Scientist: The target is an NADPH-dependent FMN reductase-like domain-containing protein, with this sequence: MTKIAVLVGSLSRDSINKKLANNLESLMPEHVEIIYGRMDLPLFNYELESEFPQEARELKDVIEAADGVLLVSPEYNRTTTAVMKNAIDWASRPWGDNSFKGKPAGIVGASSGPLGTSQAQGHLRSVMVYLEAKLLGQPEVYLNGTTALDESGVVVEGSREFLQRYVDAFIAHVEAYK

The starting design is a 66-residue minibinder: KKRRILVDVIEVGDIRVLILRDDDDGSDDYYVLIRDSNGRWTERRVRASDYDDVLRRVLELLREAR

Folding the sequences together gives this model.
Amino acid sequence: MTKIAVLVGSLSRDSINKKLANNLESLMPEHVEIIYGRMDLPLFNYELESEFPQEARELKDVIEAADGVLLVSPEYNRTTTAVMKNAIDWASRPWGDNSFKGKPAGIVGASSGPLGTSQAQGHLRSVMVYLEAKLLGQPEVYLNGTTALDESGVVVEGSREFLQRYVDAFIAHVEAYK
Amino acid sequence: KKRRILVDVIEVGDIRVLILRDDDDGSDDYYVLIRDSNGRWTERRVRASDYDDVLRRVLELLREAR
């Protein structure tokens, strides 16, 4: 069994990136287990570390127990969302207890246009390298959700094979570190 | 199914236990993830009819991990 923690950088019920995560989940091999990380966390504040929020501790536990982590990021204002960054900040704390260190990781995203969250993903790669995650380098997924998803939020046939290649590469990357 | 839900987290000294179940109703299967004092994770599948039975099984697993 291979365990994947999936972190979706949106709290919206109809998020394009929740739809992307659902599509990626459906493409994963039978032996893969998925747990979604809880992303509705208090805003990170150093003062809260002495009374570490339970929901933030639970997120850290999910990431640490997983064999790999998949970041599914929207893009607001040319970077990742406050939701995603806040979750990363919590999971990197306390200092010396960084849940991403040595963790195989992937980054994907979908937007309402052709940029496909590419700027957000670039910033997230810099953050994940700093936190010493083991990032998958290729392939990259910059999905235009307006053309790649149908009205039901299901990936269209033309993009399905590409997403399947990503999933296969990501799982192989994770399993190489087990 | 492939999706798991976190049901509970239990901490006993340096041991941390995550209790997960499948994201479908009707399964009696729970998945108990245990982080030992060395930071190593192990998983056990537990079949239980109610949550009190899950907790009893977790206590048995913790005794075996000693």

How does it sit?

Colleague: All structures and binding effects here are computed, not measured. The binder's first strand pairs with a target strand, K2 and R4 making backbone hydrogen bonds to target I34. Binder R3 reaches target N22, E25 and Y36. Across the binder's sheet, L6, R16, L18, R35 and W41 meet the target helix running through R57 to A65, while L33 and E43 lie against target K3. This design is our first template, and any mutant that improves on the template replaces it.

Scientist: Evaluate the effect of E43K on affinity.

Colleague: Predicted affinity decreases. On the binder's fourth strand, E43 forms a salt bridge with target K3 but sits near the like-charged target E33. Lysine bridges to E33 instead, and binder W41 loses its hydrogen bond to the target E64 backbone. The K3 pairing may be the more valuable one.

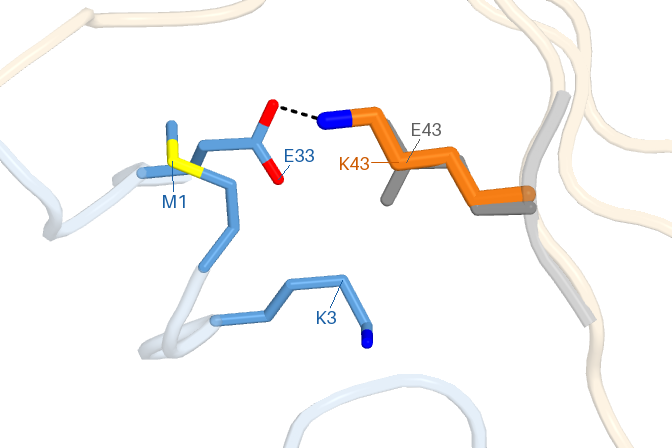
E43K near target M1, K3 and E33, with the old side chain gray, the new one orange and target residues blue. These views use one predicted model apiece and draw its polar contacts as dashes; the description keeps to bonds found in a majority of the models.

Scientist: Does L33F gain or lose affinity against the template?

Colleague: It is predicted to lose affinity. On the third strand, phenylalanine keeps leucine's contact with target K3 and also reaches target A65, but binder E43 stops packing against K3. The ring may crowd that neighborhood.

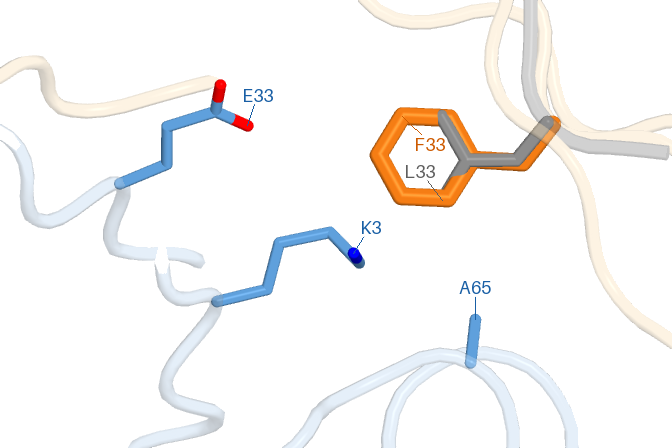
L33F with target K3, E33 and A65.

Scientist: If you tried L20F, what would you anticipate?

Colleague: A decline in modelled binding. L20, on the second strand, only grazes target I35. Phenylalanine rests properly against it, while binder E43 again loses its packing with target K3. Extra hydrophobic contact would ordinarily help, so the contacts don't fully explain this.

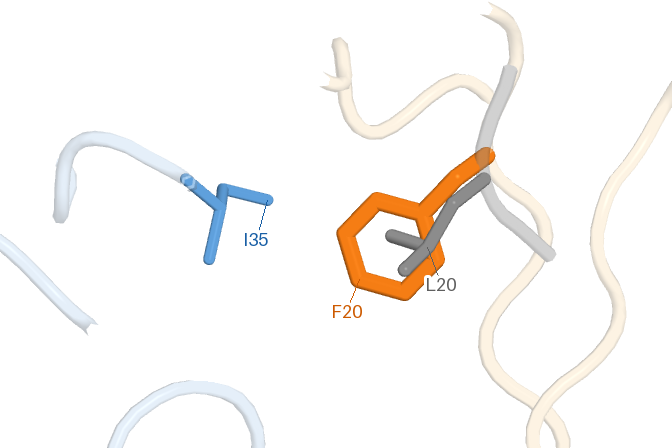
L20F beside target I35.

Scientist: Evaluate L6E, L18E, L20M and E43K together.

Colleague: Predicted affinity falls sharply, and no reliable binding arrangement emerges. In the template, L6 and L18 lie against target E58 and D61, so glutamates there would plausibly be repelled. But E43K is unfavorable alone and position 20 changes too, so I can't apportion the loss.

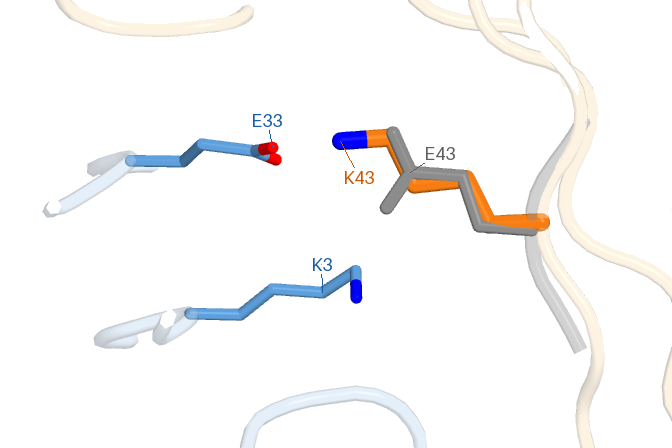
E43K with target K3 and E33, the mutant overlaid on the template's pose.

Scientist: Is K2F a gain or a loss?

Colleague: A predicted loss. Phenylalanine keeps the first strand's backbone bond to target I34, adds one to target V32 and touches target M1. That looks attractive and leaves the result unexplained, though giving up a positive charge near an acidic surface might matter.

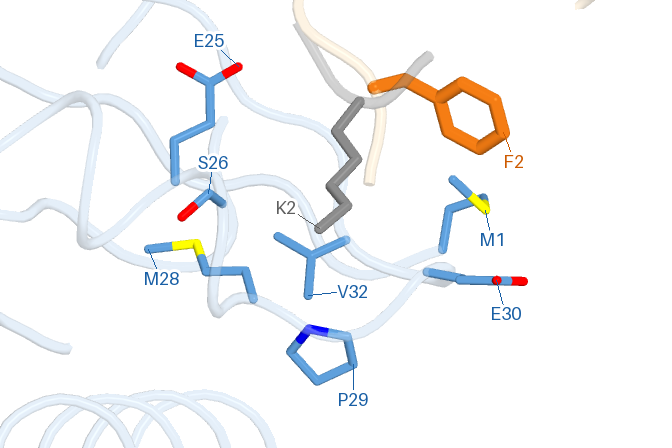
K2F with target M1, E25, P29, E30 and V32 among the surrounding residues.

Scientist: What would you expect from L6A, R16L and E43K?

Colleague: A large decline in predicted binding, with no trustworthy pose. Alanine shortens the side chain lying on target E58, leucine cannot make R16's salt bridge to target D61, and lysine gives up the pairing with target K3. Those losses may compound.

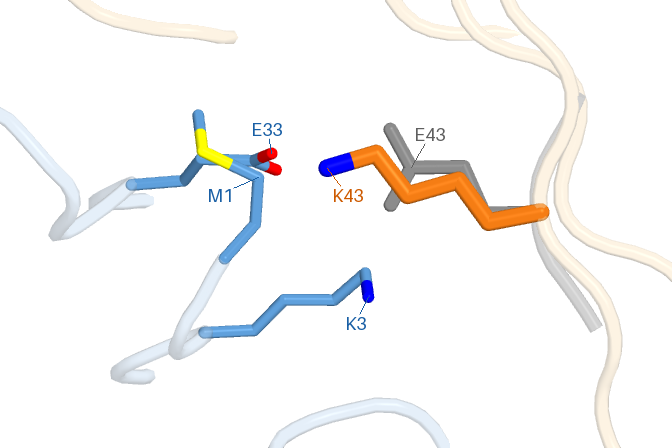
E43K with target M1, K3 and E33, the mutant superposed on the template's pose.

Scientist: Assess K2G, R16H, L18F and W41F as one mutant.

Colleague: Computed affinity drops steeply, and the binder's placement becomes uncertain. Glycine could loosen the strand paired with target I34. The other edits alter residues touching target D61, E64 and A65, and phenylalanine lacks tryptophan's hydrogen-bonding ring nitrogen. No single edit can be blamed.

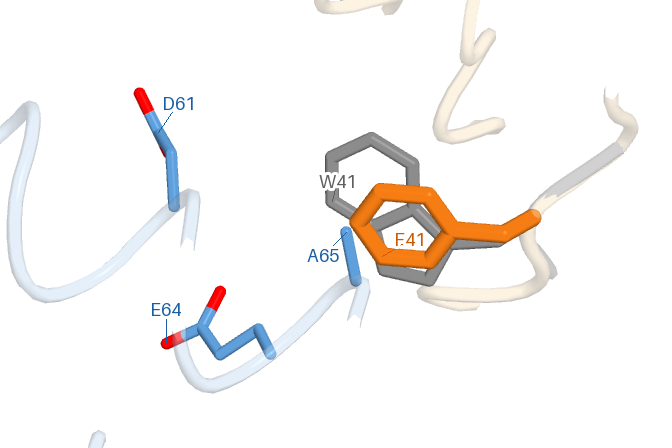
W41F with target D61, E64 and A65, the mutant laid onto the template's pose.

Scientist: Does R16K gain or lose affinity?

Colleague: Neither, in the prediction. On the second strand, lysine keeps arginine's salt bridge to target D61 and remains near the positive target R57, though it no longer packs against it. Either basic residue seems adequate, and the template keeps R16.

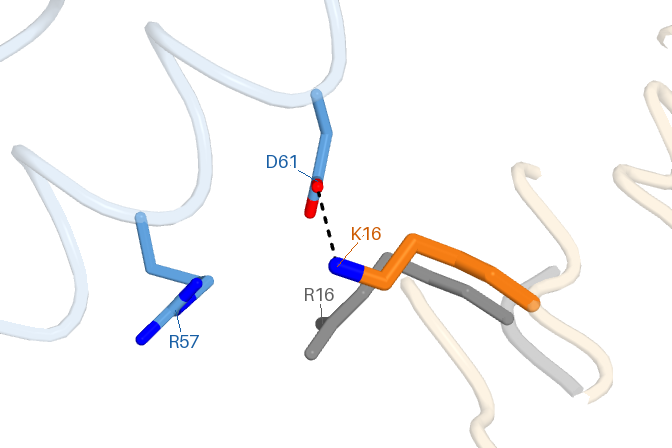
R16K beside target R57 and D61.

Scientist: And if you tried R16E?

Colleague: I'd expect weaker binding. The salt bridge to target D61 gives way to neighboring negative charges, and glutamate gains no pairing with target R57. This suggests that complementing D61 matters more than avoiding R57's charge.

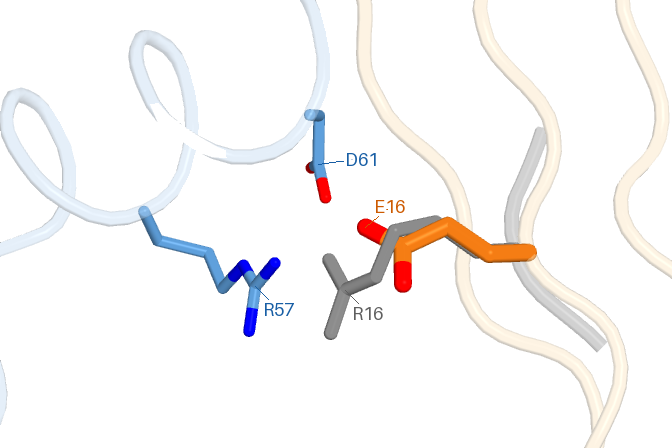
R16E beside target R57 and D61.

Scientist: Evaluate R3M, I5R, L18G and L33M together.

Colleague: Predicted affinity decreases greatly, with no dependable pose to inspect. Methionine cannot reproduce R3's hydrogen bond to target N22 or its salt bridge to target E25, and glycine removes the side chain covering target D61. I5 only brushes target I35, and L33 lies on target K3. The edits' separate effects are unresolved.

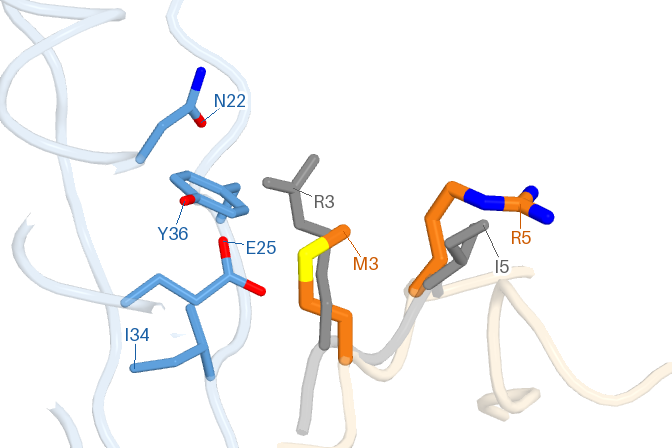
R3M and I5R with target N22, E25, I34 and Y36.

Scientist: Does R4L gain or lose against the template?

Colleague: It gains predicted affinity and becomes the template. Leucine gives up the salt bridge to target E33 but still packs against that residue and keeps the backbone bond to target I34. Binder K1 now settles against target E25, V32 and I34, although binder E43 loses packing with target K3. Perhaps leucine seats the paired strand better, outweighing an exposed salt bridge.

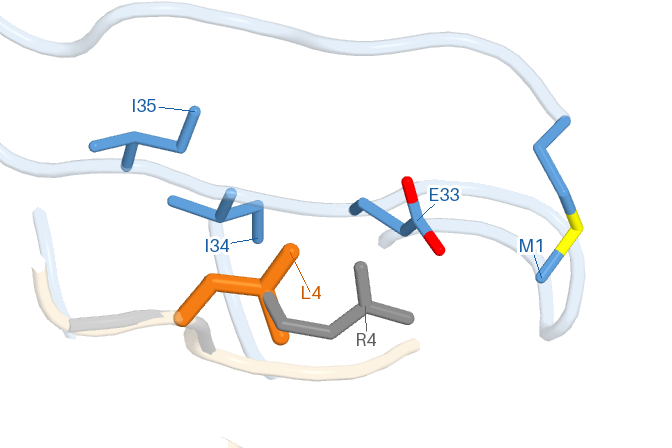
R4L with target M1, E33, I34 and I35.

Scientist: What would you anticipate from L4F, R16H and L33K?

Colleague: A large decline in modelled binding. F4 keeps leucine's contacts, H16 hydrogen-bonds to target D61 in place of the salt bridge, and K33 bridges to target E33 while lying against target K3. Binder E11 pairs with target R57 but approaches target D61, and binder L20 loses contact with target I35. Adjacent like charges or the larger ring could contribute, but the contacts don't clearly account for so large a drop.

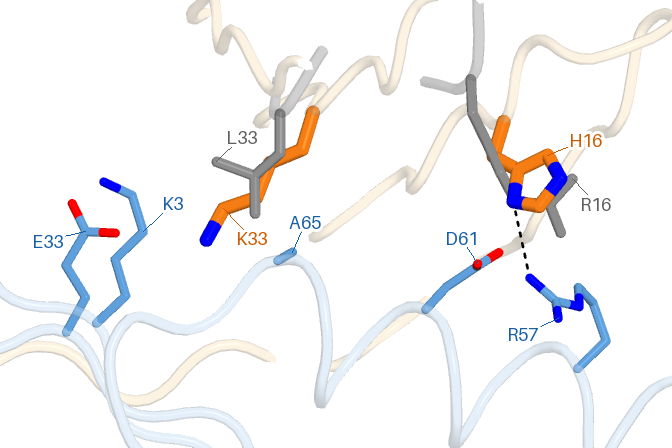
R16H and L33K with target K3, E33, R57, D61 and A65.

Scientist: Evaluate the effect of V9S.

Colleague: There is no discernible effect on predicted affinity, so the template stands. On the first strand, serine keeps valine's contact with target E58 and adds a hydrogen bond to target D61, while binder R16 stops packing on D61. These changes may cancel.

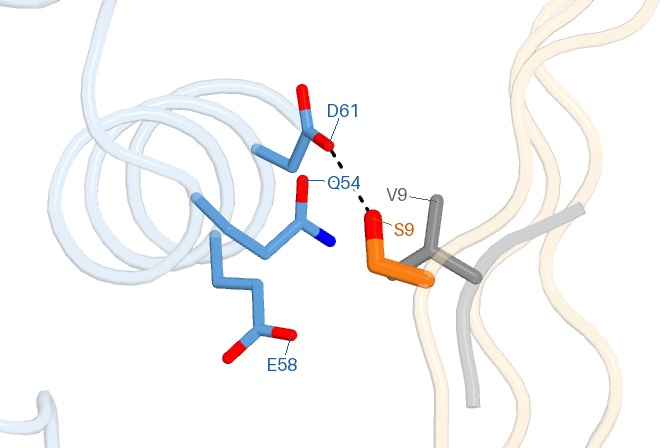
V9S with target Q54, E58 and D61.

Scientist: Do V9S, E11I and R16H together gain or lose affinity?

Colleague: They gain in the prediction, and all carry forward into the template. S9 stays against target E58 and makes a hydrogen bond involving backbone with target Q54. I11 packs on target R57, where glutamate had no steady contact. H16 hydrogen-bonds to target D61 without arginine's full positive charge beside R57, and binder L18 now reaches target V62 as well. Less repulsion and better packing are plausible reasons, but V9S alone is neutral and R16H also appears in poorer mutants, so the credit goes to the combination.

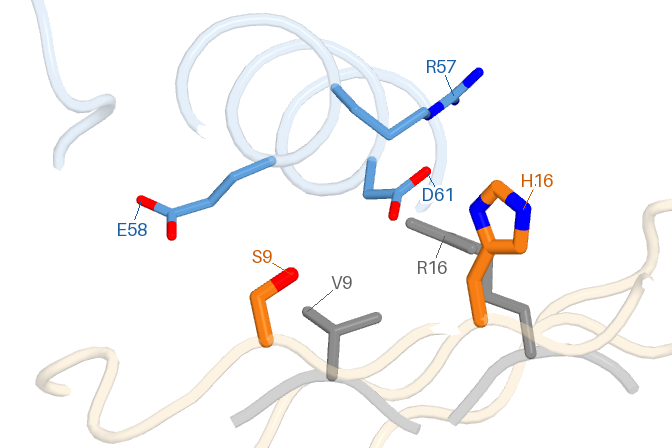
R16H and V9S with target R57, E58 and D61.

Scientist: If you tried L18F, L33F and E43G, what would follow?

Colleague: A severe decline in predicted binding, without a credible pose. Rings replace the leucines lying against target D61, V62 and K3, and glycine removes the salt bridge to K3. Crowding and a more flexible strand are possible causes, though only L33F has a result of its own, a loss on the starting design.

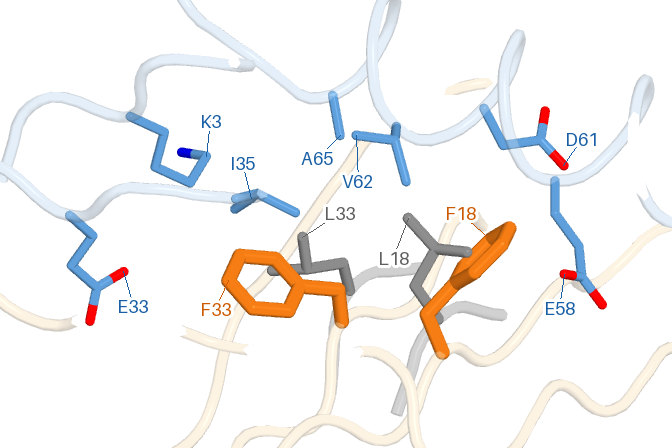
L18F and L33F with target K3, E33, I35, E58, D61, V62 and A65.

Scientist: Evaluate L6I.

Colleague: Predicted affinity is essentially unchanged. Isoleucine keeps the contact with target E58 and adds one with target I35. Either aliphatic shape seems to fit this first-strand position, and L6 stays.

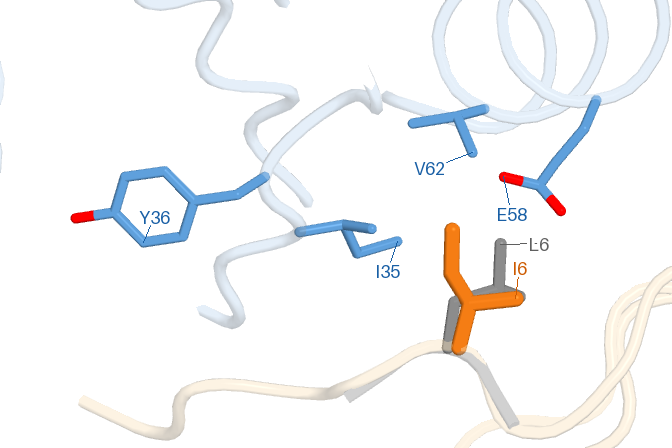
L6I with target I35, Y36, E58 and V62.

Scientist: Is the mutant with K1S, I10K, Y31V and E60R a gain or a loss?

Colleague: A predicted gain, making it the template. At the binder's tip, S1 gives up lysine's salt bridge to target E25 and its contact with target I34. It hydrogen-bonds to the backbones of target E25 and M28, and keeps the backbone bond to target P29. V31 grazes target K3 where tyrosine grazed target E33, while K10 and the helix residue R60 have no steady target contact. Elsewhere, binder S9 hydrogen-bonds to target E58, and binder R45 bridges to target E33, albeit near K3. A snugger tip or a more positive binder could help, but no edit is isolated.

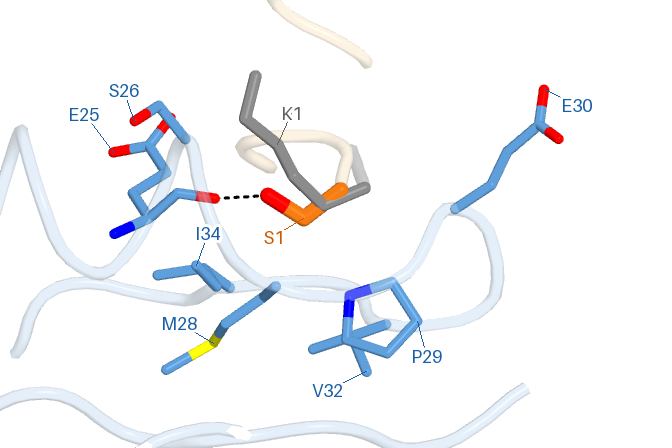
K1S with target E25, S26, M28, P29, E30, V32 and I34.

Scientist: Which design is best overall?

Colleague: That last one, with a confidently modelled interface and far better predicted binding than the start. It carries K1S, R4L, V9S, I10K, E11I, R16H, Y31V and E60R, giving this sequence: SKRLILVDSKIVGDIHVLILRDDDDGSDDYVVLIRDSNGRWTERRVRASDYDDVLRRVLRLLREAR

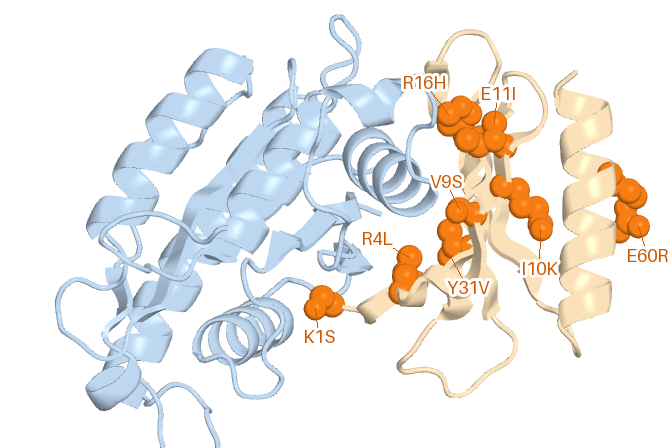
The final complex, with the target pale blue, the binder pale orange and side chains that differ from the start as orange spheres.

Scientist: So what does this target want from a binder?

Colleague: The predictions favor a strand paired with target V32 and I34 through the backbone of binder positions 2 and 4. Lysine beats phenylalanine at 2, and leucine beats arginine at 4. The best design tucks a small polar S1 against the target's loop and keeps R3 for target N22, E25 and Y36.

Along the target helix, they favor aliphatic residues at binder positions 6 and 18, and the combination of S9, I11 and H16. Position 16 seems to need a hydrogen-bond donor for target D61. Binder R35 and W41 cover target E64 and A65, though neither is tested alone. Near target K3 and I35, the predictions favor keeping binder E43, L33 and L20.

They disfavor glutamate at 16, lysine at 43, and phenylalanine at 20 or 33. Glycines in the contacting strands and acids at 6 and 18 also look risky, but only from combined edits. An added contact or salt bridge does not by itself mean better predicted binding.